The target was auxin-responsive protein SAUR32 from Arabidopsis thaliana.

Target sequence: MGTGEKTLKSFQLHRKQSVKVKDVPKGCLAIKVGSQGEEQQRFIVPVLYFNHPLFMQLLKEAEDEYGFDQKGTITIPCHVEEFRYVQALIDGERSVYNGNNHHHRHGGRDQYHHLVGCFRA

Starting minibinder sequence: NNMTRSEIVLEQIEILGKTFRFLKEEFKEDMDENSEFILKTIRATLINLVKEFKEAEIEEAAEAAAQ

The two are predicted to dock like this:
């Protein structure tokens, strides 16, 4: 039910392409995530993600799917929920389970390989 | 059953290199401190990956010679 048109979101709709680096925190950049045919969502990620093999794999998938000849932003062709899981893995990898554990149980490539492979099936 | 370490690293170098060029072109007209930091950071990663590639090649050559 609309509240009428007077205060509409018209100013909120005049956004041009996502304000690239001006509204993005230092050291971060905006990307889009979404499978083909799905709504794409905008994510802000630290550039340090580019050091992580899982993120590099996602970049490879983006290049395979869309190429880097497109203008605009990098678009990652995976489901948003799967991207959030990858985000959590990358963000937590430093200290997540090693509070006081003996750790290094974590970290098999098998977990990451399975996750990435399943995105494509 | 997959790629060797050097092949994996080489693929990483290739995709980050393409990413670097893409972002440099996208940032070209509005280069600011954050854009420069992003590009510098990716370049540093590429430099480190090249070192890893060379190390992997050396290790793999040694393994092959030991067989």
């Amino acid at each position: 039910m609309g509240t009428g048109e007077k205060t509409l979101k018209s100013f909120q709709l005049h956004r041009k392409q996502s304000v690239k680096v001006k509204d993005v925190p230092k050291g971060c950049l905006a990307i889009k995530v979404g499978s083909q045919g799905e709504e794409q969502q905008r994510f802000i990620v630290p550039v340090l993600y580019f050091n992580h093999p899982l993120f590099m794999q996602l970049l490879k998938e983006a290049e395979d799917e869309y190429g880097f000849d497109q203008k605009g932003t990098i678009t990652i062709p995976c489901h948003v929920e799967e991207f959030r899981y990858v985000q959590a893995l990358i963000d937590g990898e430093r200290s997540v389970y090693n509070g006081n554990n003996h750790h290094h149980r974590h970290g098999g490539r098998d977990q990451y390989h399975h996750l990435v492979g399943c995105f494509r099936a | 059953n997959n790629m060797t370490r050097s092949e994996i690293v080489l693929e990483q170098i290739e995709i980050l290199g393409k990413t670097f060029r893409f972002l440099k072109e996208e940032f070209k007209e509005d280069m600011d401190e954050n854009s420069e930091f992003i590009l510098k950071t990716i370049r540093a990663t590429l430099i480190n990956l090249v070192k890893e590639f060379k190390e992997a090649e050396i290790e793999e050559a040694a393994e092959a010679a030991a067989q």

All structures and outcomes below were computed by a structure prediction model rather than measured, and real binding may differ.

The first variant carried F37N, in the binder's second helix, where the phenylalanine had rested against target G27. The mutation was predicted to destabilize the complex. Asparagine only grazed G27, and binder N34 lost its packing with target K26. A broad ring probably covered the exposed glycine backbone better than a small amide could.

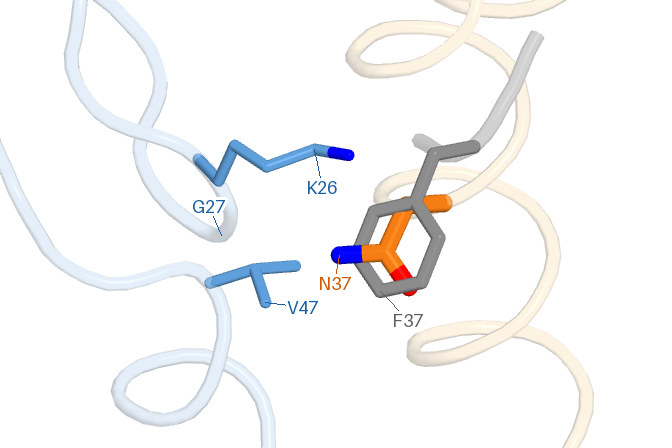
F37N near target K26, G27 and V47, with the old side chain in gray, the new one in orange and target residues in blue. Only one of the repeated predictions is pictured each time, with dashes for its possible hydrogen bonds; a bond that most other predictions lack is treated as absent in the text.

T19S and E26Q changed two first-helix residues of the starting design, which had touched target F50 and G72, respectively. This variant was expected to be a stronger binder and became the best design so far. Binder S19 only brushed target F50, L59 and F68, while Q26 formed a hydrogen bond to the target backbone at G72. That bond may have helped, although neither mutation was tested alone.

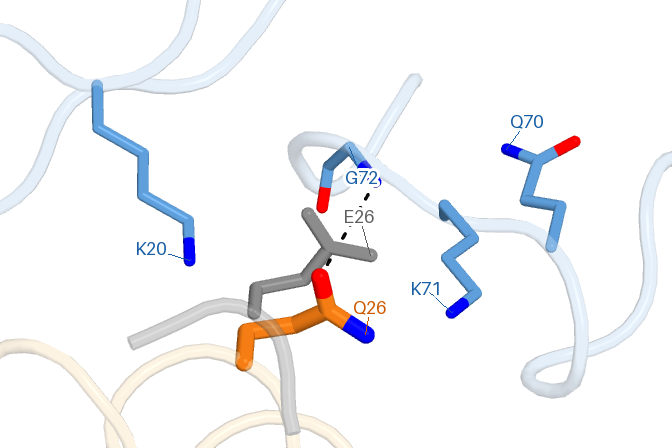
E26Q with target K20, Q70, K71 and G72.

I15D, L16M and F22V were combined in the first helix. I15 had contacted target L59, K60, E63 and F68; L16, target F50 and M56; and F22, target F68, T73 and I74. Together the mutations were predicted to destabilize the complex severely and were discarded. The binder could no longer be placed reliably. Adding a charge and removing a ring plausibly spoiled a face that had matched a largely hydrophobic target surface.

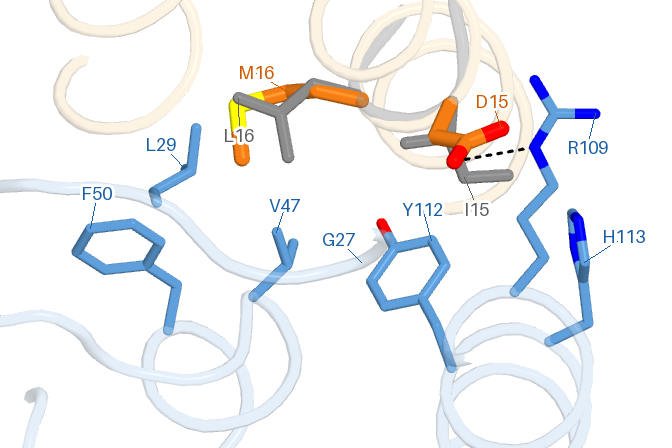
I15D and L16M, with the old binder laid onto the new pose, near target L29, V47, F50 and R109.

The next variant paired N1E, at a terminus without steady target contact, with N34D in the second helix. N34 had touched target K26 and hydrogen-bonded to the backbone of target G27 and C28. Predicted stability was essentially unchanged, and the pair was not kept. D34 retained the K26 and G27 contacts but not the C28 bond. New packing elsewhere, including binder L49 against target M56, may have compensated.

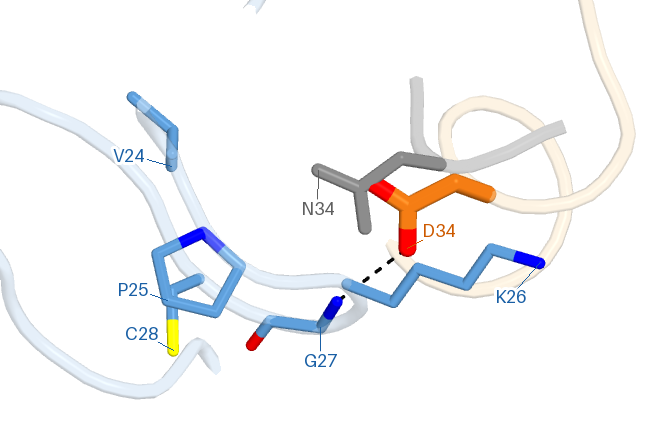
N34D beside target V24 through C28.

L16I, Q26R and N34Y altered the leucine against target F50 and M56, the glutamine bonded to target G72, and the asparagine beside target K26 through C28. The result was expected to be a much weaker binder and was set aside. Its placement was too uncertain to assign contacts. Tyrosine may have been too bulky at position 34, but the other mutations could also have contributed.

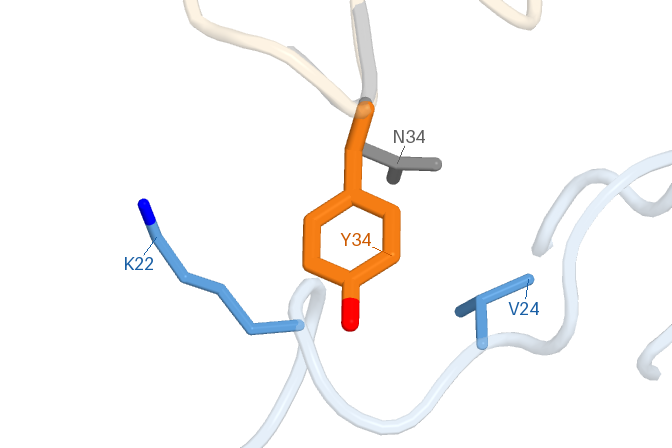
N34Y, with the old binder laid onto the new pose, near target K22 and V24.

Q12E, T41S and E60D followed. Binder Q12 had touched target M56, binder T41 had touched target V47, and binder E60 had no steady partner. The combination was predicted to stabilize the complex slightly and was carried forward. Positions 12 and 41 kept their partners, and E12 added a salt bridge to target R109, although binder L16 lost contact with target M56. The charge pair offered one possible explanation for the small gain.

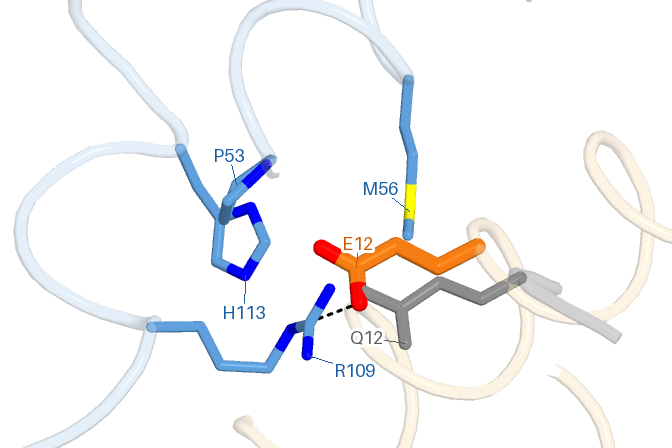
Q12E with target P53, M56, R109 and H113.

Another variant combined K18M, L23Y and N34M. K18 had lain against target F68 and formed a salt bridge with target E63, L23 had contacted target L29, F50 and I74, and N34 had bonded to the target backbone at G27 and C28. A large destabilization was predicted, and the mutations were dropped. No reliable binding arrangement emerged. Lost polar interactions and crowding around position 23 were both plausible causes.

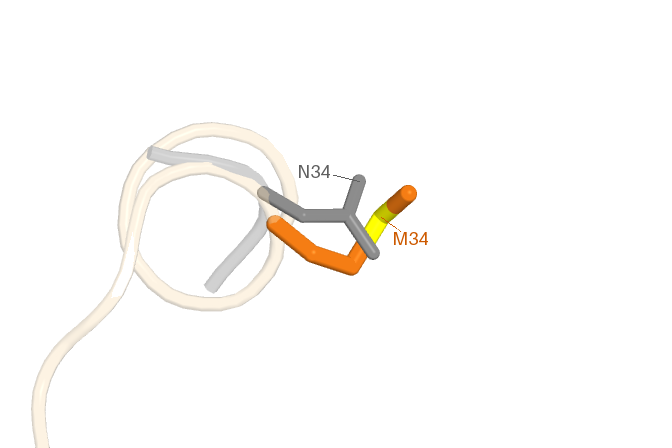
N34M, with the old binder laid onto the new pose and no target residue close enough to draw.

N34Q alone lengthened the amide side chain that had engaged target K26, G27 and C28. This variant was expected to be a weaker binder than the best design so far. Q34 still touched K26 and bonded to the target backbone at V24, P25 and C28, but binder I42 lost contact with target V47. The extra reach may have disturbed the seating of the second helix despite the new hydrogen bonds.

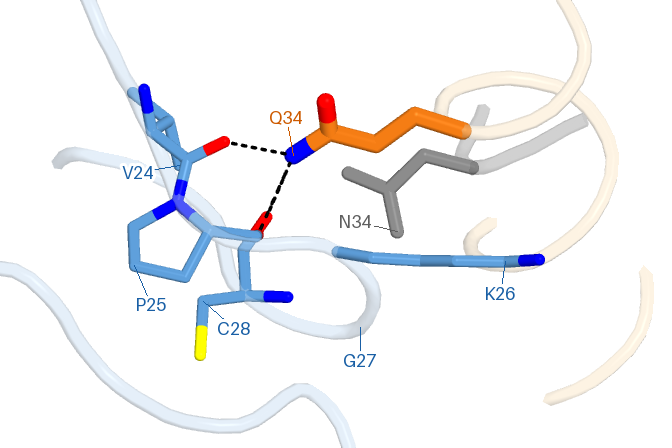
N34Q beside target V24 through C28.

E12Q restored glutamine where glutamate had touched target M56 and paired with target R109. The reversion was predicted to leave stability about the same, so E12 stayed. Q12 kept the M56 contact, while binder E11 took up a salt bridge with R109 and binder L16 regained M56. A neighboring acid apparently could stand in, so the earlier gain could not be assigned to the charge at position 12.

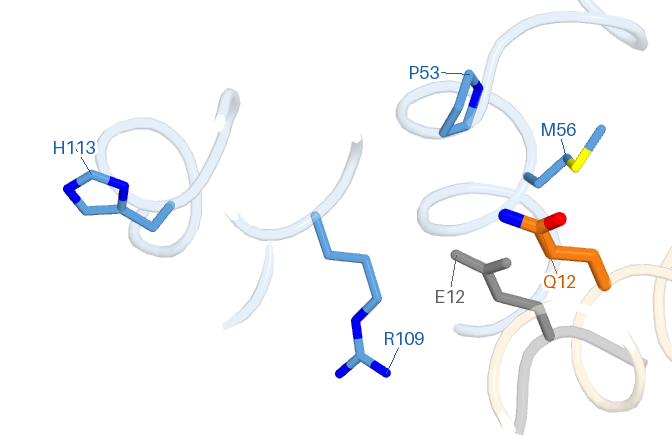
E12Q with target P53, M56, R109 and H113.

I47T and K54P affected second-helix residues that had no steady contact with the target. They were predicted to destabilize the complex and were not retained. Neither new residue engaged the target, so direct contacts did not explain the result. Proline may have disrupted the helix, or threonine may have loosened the binder's own packing. Binder R5 also came close to the like-charged target R109.

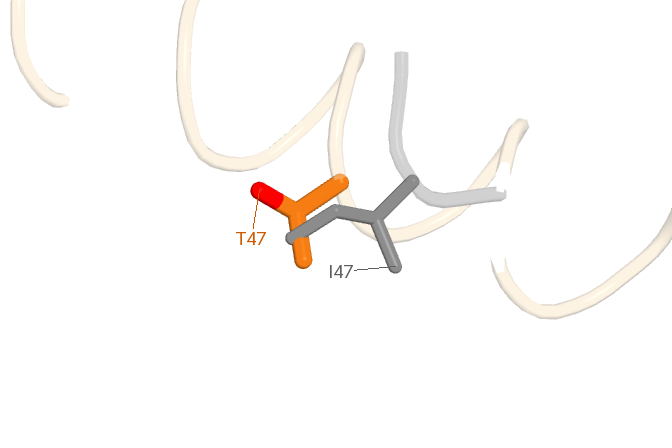
I47T, with no target residue close enough to draw.

F22Y added a hydroxyl to the ring lying against target F68, T73 and I74, and S41T restored threonine beside target V47. A much weaker binder was expected, and neither mutation was kept. Y22 bonded to the target backbone at Q70 and G72 and retained F68 and I74, but no longer packed against T73. Binder I15 and K18 lost packing with target F68 and E63, respectively. T41 still touched V47 and had been present in earlier best designs, making tyrosine the likelier cause, perhaps because accommodating its hydroxyl displaced nearby side chains.

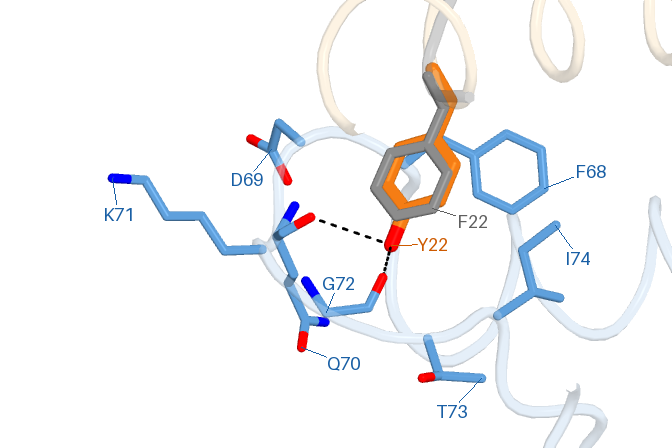
F22Y with target F68 through I74.

S19V replaced a serine that had only skimmed target F50, L59 and F68. The mutation was predicted to stabilize the complex slightly, and this variant became the best design so far. Valine packed against F50 and F68, probably because its larger, nonpolar side chain suited the aromatic rings. Nearby, binder I15 exchanged target E63 and F68 for M56, and binder E11 gained a salt bridge to target K60.

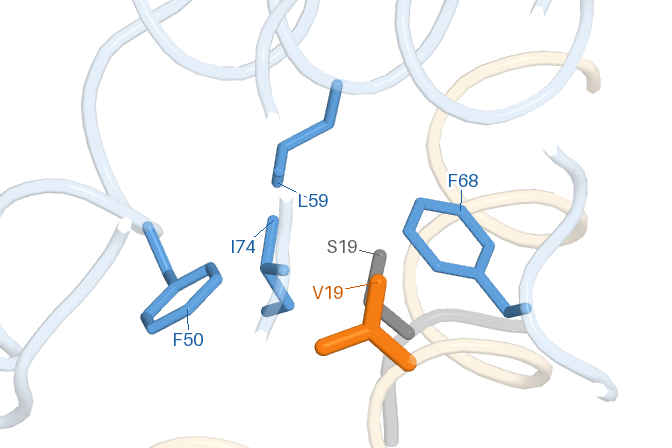
S19V with target F50, L59, F68 and I74.

N1S, V19S and E25K were then introduced together. Of the old residues, only V19 had steady partners, target F50 and F68. The variant was expected to be a weaker binder and was not adopted. S19 made only glancing contacts, S1 and K25 had no steady ones, and the salt bridge between binder E11 and target K60 disappeared. Either the reduced packing or the charge reversal at position 25 could have been responsible.

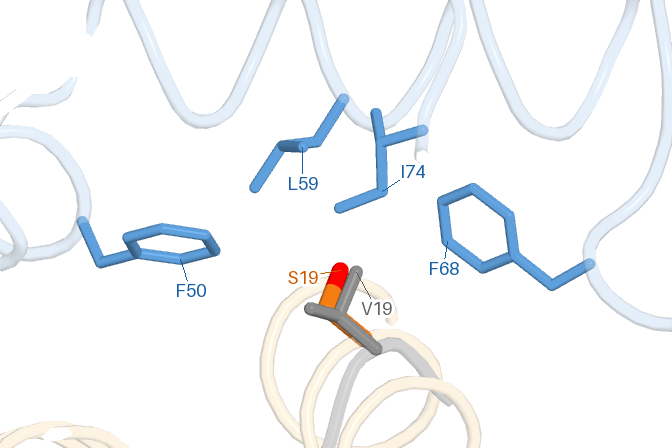
V19S with target F50, L59, F68 and I74.

N1S and V19S were also tested without E25K, again changing the free terminus and the valine against target F50 and F68. Predicted stability was comparable to that of the best design so far, which remained in place. S1 grazed target H114, and S19 again made only light contact. Valine's advantage therefore seemed marginal, and the comparison implicated E25K in the preceding loss. Contacts at position 25 did not explain this, though longer-range electrostatics might have.

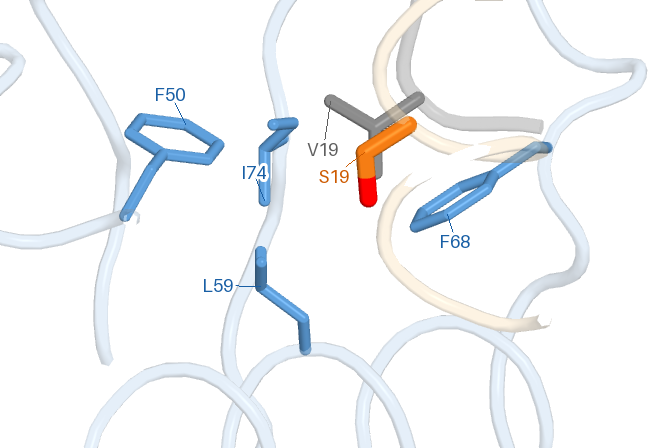
V19S near target F50, L59, F68 and I74.

Q26E, F37Y and S41T changed a glutamine loosely touching target Q70, K71 and G72, the ring on target G27, and the serine on target V47. The set was predicted to destabilize the complex and was left behind. Y37 and T41 kept those partners, and E26 gained a salt bridge to target K20 and a hydrogen bond to the G72 backbone, so local contacts did not account for the decline. Binder R5 approached target R109, possibly adding repulsion.

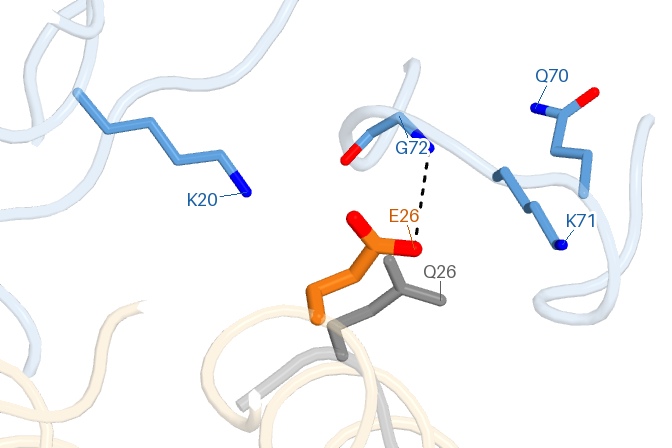
Q26E with target K20, Q70, K71 and G72.

L16F and N34Y placed aromatic rings where leucine had contacted target F50 and M56 and asparagine had engaged target K26 and G27. This variant was expected to be a far weaker binder. The binder shifted on the target: F16 kept M56 but lost F50, Y34 moved onto target L48, and binder E12 lost its salt bridge to target R109. One or both rings were probably too large for the original fit.

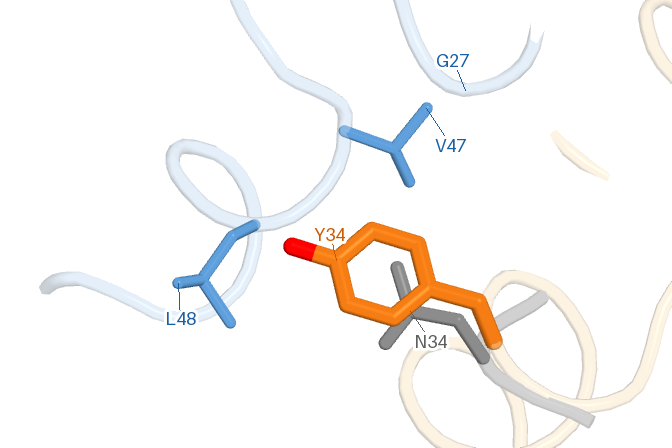
N34Y, with the old binder laid onto the new pose, near target G27, V47 and L48.

The best design overall was the S19V variant, which differed from the start by Q12E, T19V, E26Q, T41S and E60D. It was expected to be a much stronger binder than the starting design, and its interface was predicted with confidence.

Final sequence: NNMTRSEIVLEEIEILGKVFRFLKEQFKEDMDENSEFILKSIRATLINLVKEFKEAEIEDAAEAAAQ

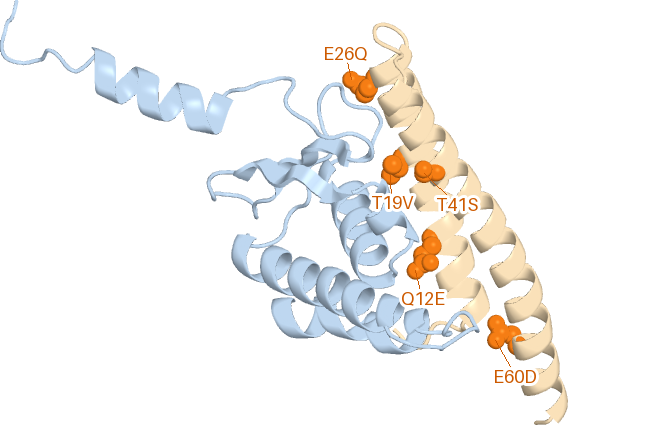
The final complex, with the target in pale blue, the binder in pale orange and side chains differing from the start as orange spheres.

Overall, the predictions favored a hydrophobic first-helix face, with binder I15, L16, F22 and L23 covering target L29, F50, M56, L59, F68 and I74, and valine narrowly preferred to serine at position 19. Around it, binder E11 and K18 paired with target K60 and E63, and binder E12 and E52 with target R109, although glutamine served about as well at position 12. Binder Q26 was retained, but its contribution was never isolated. On the second helix, the favored design had a short hydrogen-bonding side chain at position 34, where aspartate was also tolerated, and a ring at 37 against target G27. Binder I38, S41 and I42 met target V47, and binder T45 bonded to target N51.

The predictions disfavored a longer side chain at binder position 34, asparagine at 37 and apparently lysine at 25. Combinations containing aspartate at 15, valine or tyrosine at 22, aromatic residues at 16 or 23, or proline at 54 also fared poorly, though their individual effects remained unresolved. Extra hydrogen bonds brought no predicted benefit in the variants at positions 22 and 34 that gained them while losing existing packing.